# A minibinder against a PaaI family thioesterase

The surface this binder covers is a helix near the N-terminus of a PaaI family thioesterase from Alphaproteobacteria, together with the loop leading into it and a short piece of strand. The binder, 63 residues long, lays two helices across this patch. All structures and outcomes here are computed predictions, with none measured in the lab.

Target sequence: MQPVHRSVPSKLLKLQHELERPPYNLWLGAKAVSLDETRRTVAISLGFRAELGYHPEEDIFHGGVLAALADIAGYASVAIWSTASTPTISLNVDYLAPARGPELIARASVRRLGRSISRSDIEILANEKLVALARGSFSMQER

Starting binder: LREQIADLERQLKAIVKEYSRLLDEEAATGDGVRIADLEAQIEAAEIEYEAIHAELMRKKAQQ

Predicted complex (target, then binder):
């Protein structure tokens, strides 16, 4: 397969804007890492800090933070390919292992870009190990 | 290297702020000539962001 030659900008800036536009997202501080337009996947990272922690003495992310990261990765993964607003309808998260710092990577892969509803699968890794799986459904609302 | 990474991060943050401002102005204006100018600036910001982001990733890979 030929490498993609791009003179046209990718959606990285749009992705980062979604990670900052809602006040909660700006506070959380997730950062765009990469995206793959062919596979419709995005990767975002989140650095550990004390207020995201579960454990008083170890850098372990709170489970609620993993859910928030999965939600944000999921809706952003469908939003960047559309002009529609994409509020979350549902999100399921399976917690598989303790999520240790210093960083989480969430990878969201679009499974369906529907006219009314889109679906995305999310994997969250800590230290290159899978710590959570999620799946989300998102409303596609025209602006 | 660390100073270079921090500087690139500051540049990326500044571009996101400008992008947000451009989007807000575009939503508020009804002037087609102004909209065309804003869309050109938005595209320029996207190009600049991608270039700086790629450089940041290269610098981080050197750490």
């Amino acid at each position: 397969m030929q490498p993609v030659h791009r003179s046209v900008p990718s959606k990285l800036l749009k992705l980062q804007h979604e990670l900052e536009r809602p006040p909660y997202n700006l506070w959380l501080g997730a950062k765009a890492v990469s995206l793959d337009e062919t596979r419709r996947t995005v990767a975002i990272s989140l650095g550990f800090r004390a207020e995201l922690g579960y454990h008083p003495e170890e850098d372990i992310f709170h489970g609620g933070v993993l859910a928030a990261l999965a939600d944000i990765a999921g809706y952003a993964s469908v939003a960047i390919w559309s002009t529609a607003s994409t509020p979350t309808i549902s999100l399921n998260v399976d917690y598989l292992a303790p999520a240790r710092g210093p960083e989480l990577i969430a990878r969201a892969s679009v499974r369906r870009l529907g006219r009314s509803i889109s679906r995305s699968d999310i994997e969250i890794l800590a230290n290159e190990k899978l710590v959570a799986l999620a799946r989300g459904s998102f409303s596609m609302q025209e602006r | 290297l660390r100073e270079q990474i921090a500087d690139l991060e500051r540049q990326l943050k500044a571009i996101v702020k400008e992008y947000s401002r451009l989007l807000d102005e575009e939503a508020a204006t009804g002037d087609g000539v102004r909209i065309a100018d804003l869309e050109a600036q938005i595209e320029a910001a996207e190009i600049e962001y991608e270039a700086i982001h790629a450089e940041l990733m290269r610098k981080k890979a050197q750490q």

Each trial mutates the baseline, the best binder so far, and is compared with it.

## Trial 1: Y49M

Q: Y49, on the binder's second helix, packs against target L12, L13 and Q16. What does methionine do here?

A: It is expected to hurt badly, and the model finds no convincing binding pose. A flexible chain probably cannot replace the broad ring.

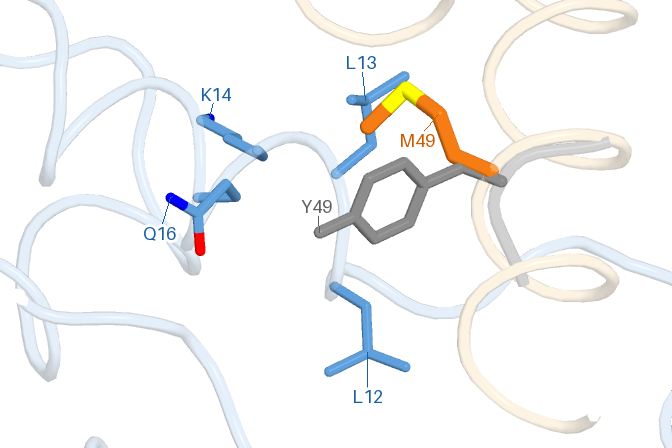
Y49M is overlaid on the baseline pose near target L12, L13, K14 and Q16, with the old side chain gray, the new one orange and target residues blue. In every panel, a dashed line is a polar contact in that particular model; some don't hold up in repeat predictions, and the text doesn't count them.

## Trial 2: E46K

Q: Binder E46 rests on target P9 and L13. What if its charge is reversed?

A: This is expected to hurt greatly. No reliable pose emerges, perhaps because lysine brings positive charge near target K11 and K14.

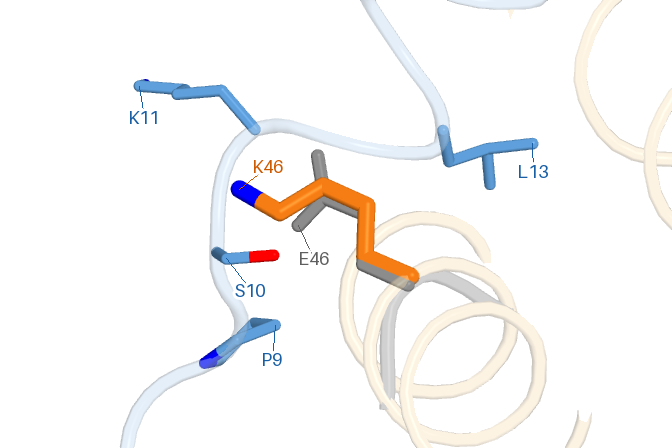
E46K is overlaid on the baseline pose beside target P9, S10, K11 and L13.

## Trial 3: V16Y

Q: V16, on the binder's first helix, touches target L13, Q16 and E20. How does tyrosine fare?

A: It is expected to hurt severely. The binder's placement becomes uncertain, suggesting that the site suits a compact nonpolar group.

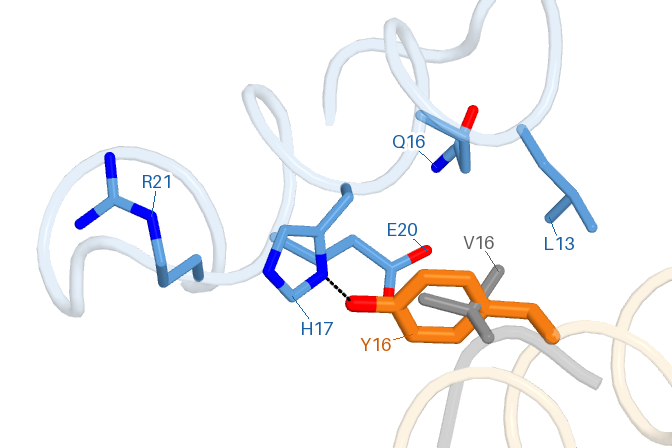
V16Y is shown with target L13, Q16, H17, E20 and R21.

## Trial 4: A54N

Q: A54, on the binder's second helix, has no steady target contact. Does asparagine matter?

A: It is expected to help, and N54 joins the baseline. It makes no steady contact either, while binder L23 loses touch with target H17 and binder H53 loses its hydrogen bond to the target A32 backbone. The contacts do not explain the gain.

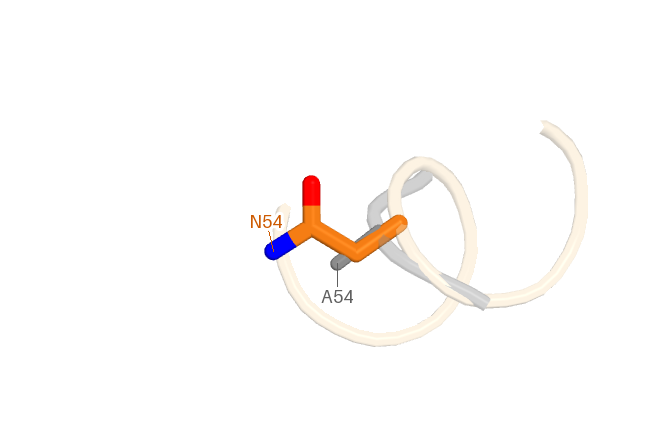
A54N is shown with no target residue close enough to draw.

## Trial 5: E50D

Q: In this baseline, binder E50 packs against target S10. What happens when the acid is shortened?

A: The change is expected to help and is kept. D50 hydrogen-bonds to both the side chain and backbone of S10, and binder H53 regains its bond to target A32. The shorter chain likely holds the carboxylate at a better distance from the loop.

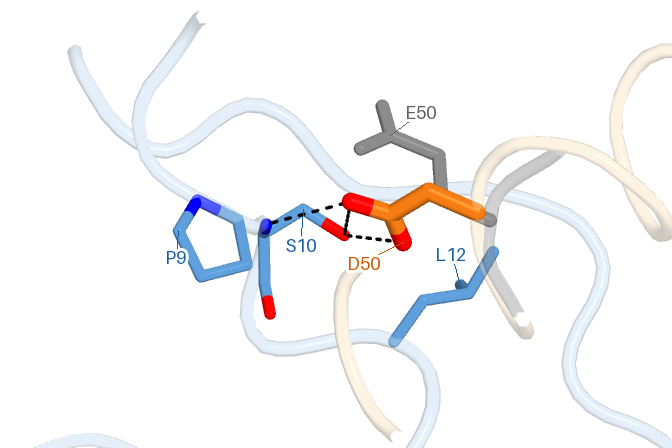
E50D is shown with target P9, S10 and L12.

## Trial 6: D50N

Q: Binder D50 hydrogen-bonds to target S10. What about its neutral counterpart, asparagine?

A: The swap is expected to hurt, so D50 stays. N50 still touches S10 but loses the hydrogen bonds, probably because an amide is a poorer acceptor than a carboxylate.

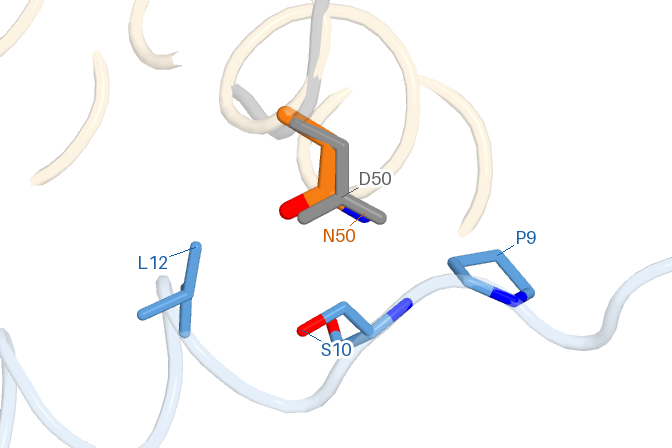
D50N is shown with target P9, S10 and L12.

## Trial 7: D37E and E46M

Q: On the binder's second helix, D37 has no steady target contact, while E46 lies on target P9 and L13. What do glutamate and methionine, respectively, do?

A: Together they are expected to help, and both are carried forward. E37 still lacks steady contact, while M46 keeps P9 and L13 and adds target K11. Methionine plausibly suits these nonpolar surfaces, though neither mutation is tested alone.

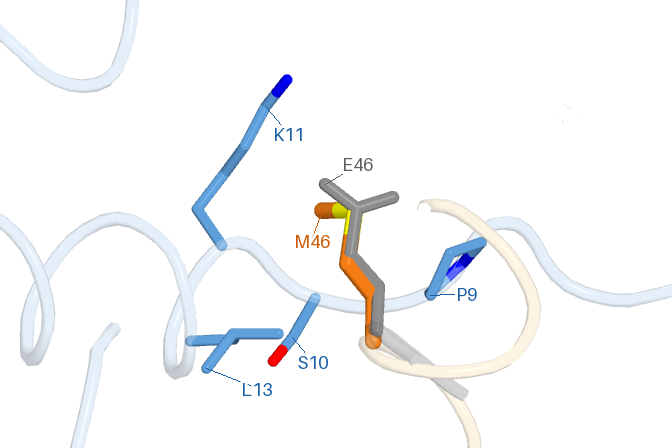
E46M is shown with target P9, S10, K11 and L13.

## Trial 8: Y19F

Q: Y19, on the binder's first helix, lies against target L13, K14 and H17. What follows from removing its hydroxyl?

A: This is expected to hurt considerably. F19 keeps the same partners, binder L23 returns to target H17, and binder M46 shifts from target K11 to K14. The hydroxyl may suit these polar neighbors, but the contacts leave so large a loss unexplained.

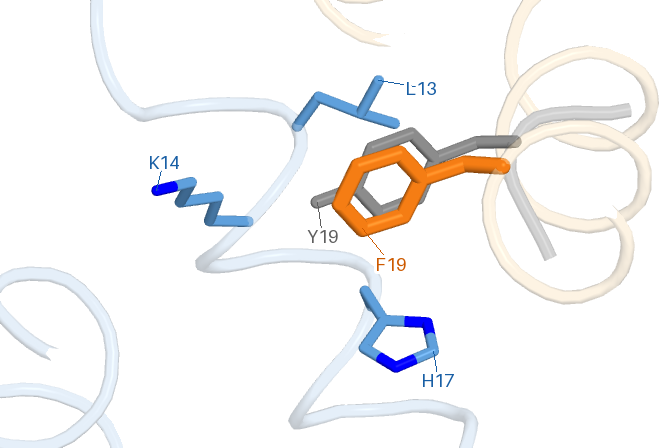
Y19F is shown with target L13, K14 and H17.

## Trial 9: V16D

Q: What if aspartate replaces binder V16, against target L13, Q16 and E20?

A: It is expected to hurt sharply, leaving no trustworthy pose. The acid would likely repel E20 and cover L13 poorly.

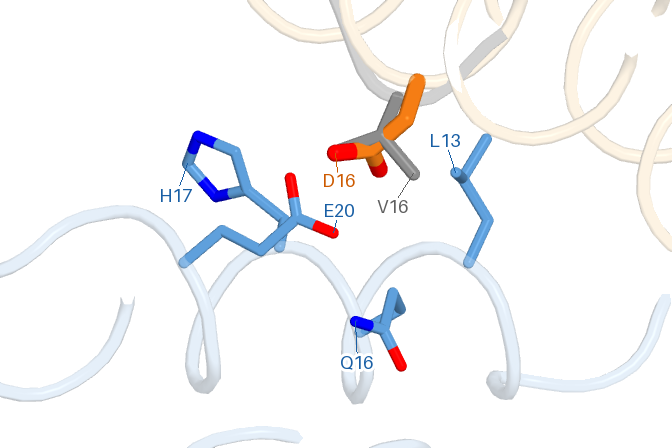
V16D is overlaid on the baseline pose near target L13, Q16, H17 and E20.

## Trial 10: Y19S and Y49K

Q: Binder Y19 covers target L13, K14 and H17, and Y49 covers L12, L13 and Q16. How do serine and lysine fare in their places?

A: The pair is expected to hurt greatly, and the model cannot place the binder with confidence. Losing both rings probably uncovers L13, but the blame cannot be divided.

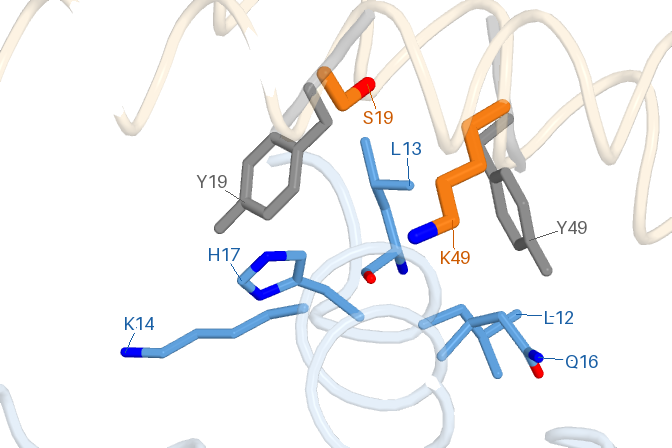
Y19S and Y49K are overlaid on the baseline pose near target L12, L13, K14, Q16 and H17.

## Trial 11: E43V and I47L

Q: Binder E43 and I47 both touch target P9. What do valine and leucine change?

A: They are expected to make little difference, and the baseline stands. Both still touch P9, which seems to accept varied side chains here.

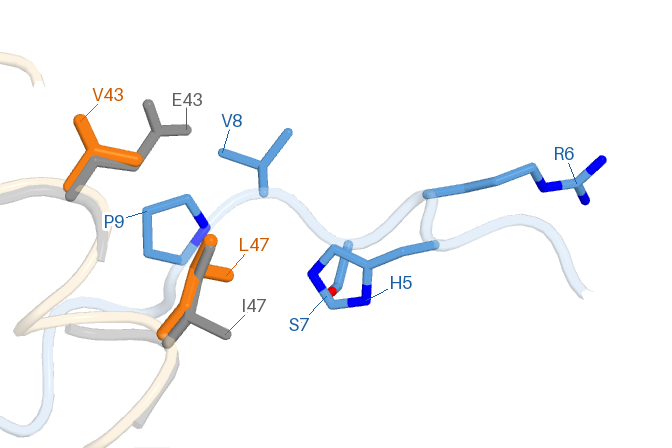
E43V and I47L are shown with target H5, R6, S7, V8 and P9.

## Trial 12: Y19K

Q: What does lysine do in place of binder Y19, beside target L13, K14 and H17?

A: It is expected to hurt badly, and no dependable pose is found. Lysine lacks tyrosine's hydroxyl-bearing ring and may also repel K14.

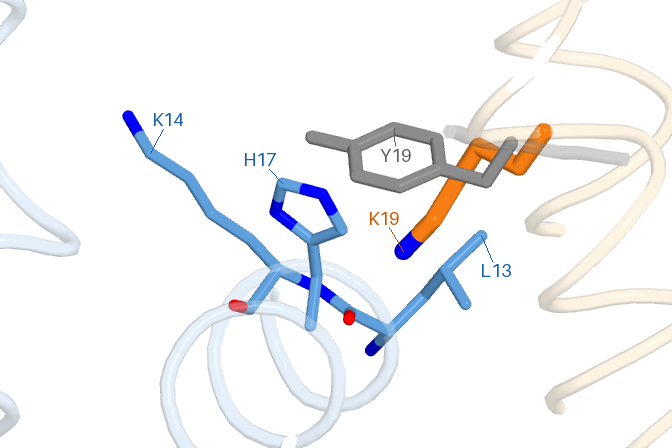
Y19K is overlaid on the baseline pose near target L13, K14 and H17.

## Trial 13: Y49L

Q: How does leucine compare with binder Y49 against target L12, L13 and Q16?

A: The mutation is expected to hurt severely. As with methionine, the pose is uncertain, suggesting that nonpolar character alone is not enough.

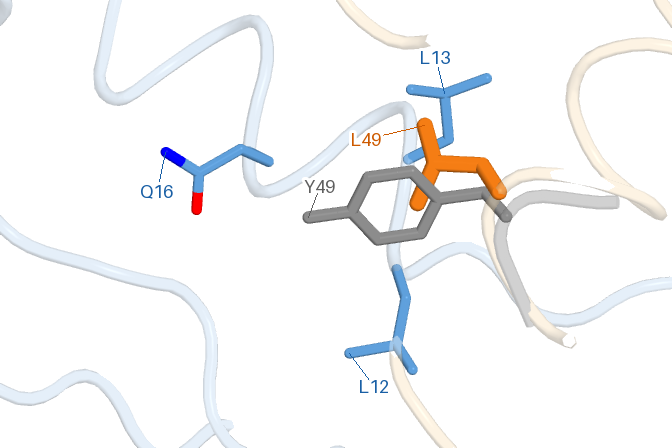
Y49L is overlaid on the baseline pose near target L12, L13 and Q16.

## Trial 14: Y49N and D50Y

Q: Binder Y49 sits on target L12, L13 and Q16, and D50 bonds to S10. What if they become asparagine and tyrosine?

A: This is expected to hurt greatly, with no convincing pose. The new ring apparently cannot make up for losing both the old ring and the carboxylate, though the effects are not separated.

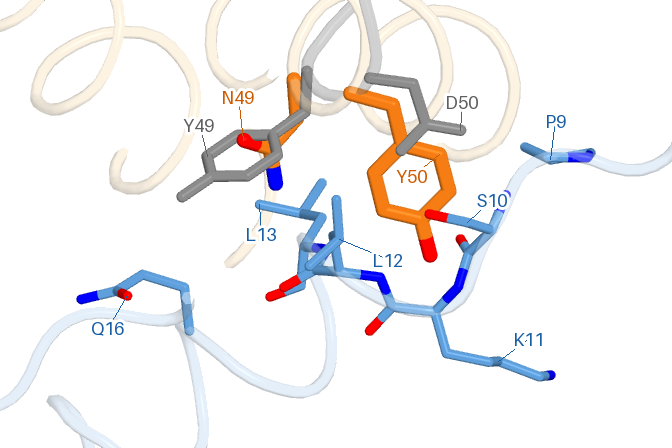
Y49N and D50Y are overlaid on the baseline pose near target P9, S10, K11, L12, L13 and Q16.

## Trial 15: A45V

Q: A45, on the binder's second helix, only grazes target L13. What does valine do?

A: It is expected to have little effect and is not kept. V45 also just brushes L13, so it probably adds little packing. A salt bridge appears between binder E9 and target K31, without evident benefit.

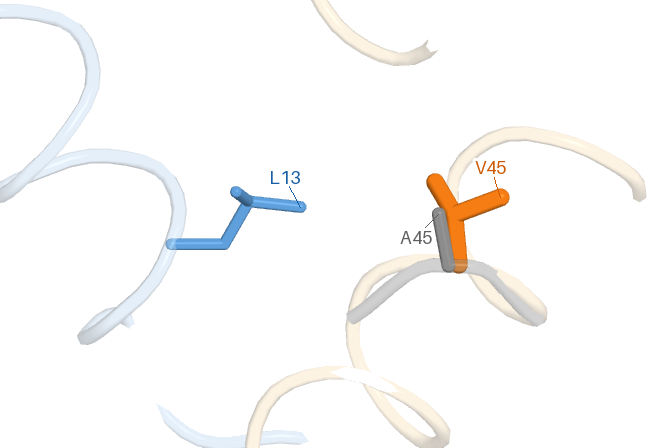
A45V is shown with target L13.

## Trial 16: A27E and V33A

Q: Binder A27 and V33, on the first and second helices, have no steady target contact. What do glutamate and alanine bring?

A: They are expected to leave binding about the same, and neither is kept. Both remain out of steady contact, the likely reason.

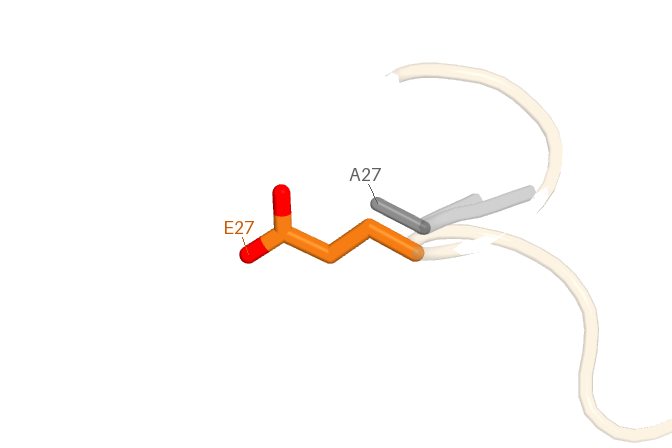
A27E is shown with no target residue close enough to draw.

## Trial 17: I47E and Y49D

Q: Binder I47 touches target P9, and Y49 packs on L12, L13 and Q16. What if both become acids?

A: The pair is expected to hurt badly, and no reliable pose results. Charges probably suit these largely nonpolar contacts poorly, although losing Y49 could be enough alone.

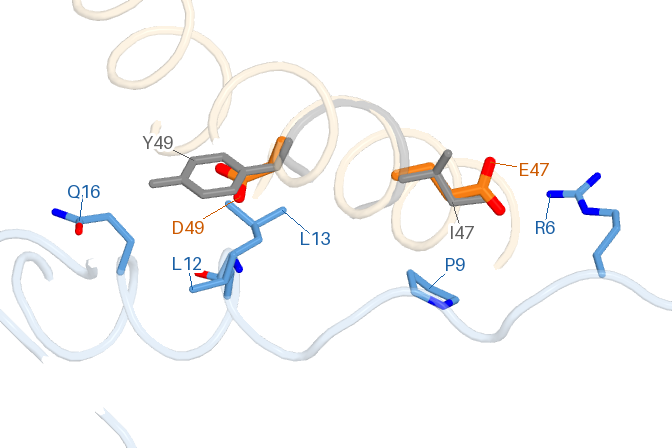
I47E and Y49D are overlaid on the baseline pose near target R6, P9, L12, L13 and Q16.

## The final design

The best design comes from trial 7 and carries D37E, E46M, E50D and A54N. Its modelled interface is confident, and it is predicted to bind far better than the start.

Final binder: LREQIADLERQLKAIVKEYSRLLDEEAATGDGVRIAELEAQIEAAMIEYDAIHNELMRKKAQQ

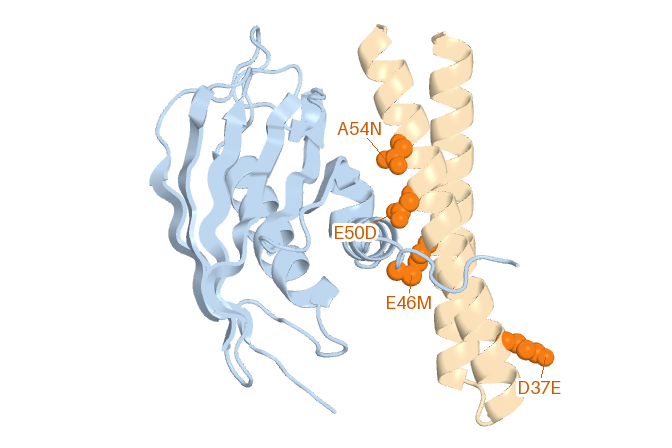
The final complex shows the target in pale blue, the binder in pale orange and the side chains that differ from the start as orange spheres.

## What this target wants

The predictions favor surrounding target L13 with binder I15, V16, Y19, M46 and Y49. They favor tyrosine at both 19 and 49, a small nonpolar residue at 16, and methionine at 46, the last tested only alongside D37E. At 50 they prefer aspartate, which hydrogen-bonds to target S10, over glutamate or asparagine. Binder H53, never mutated, packs on target L12 and V33 and bonds to the backbone of A32 and V33. Positions 43 and 47 cover target P9 and tolerate valine and leucine together.

The predictions argue against bulk or negative charge at binder position 16, lysine at 46, and replacing either tyrosine, even with phenylalanine at 19.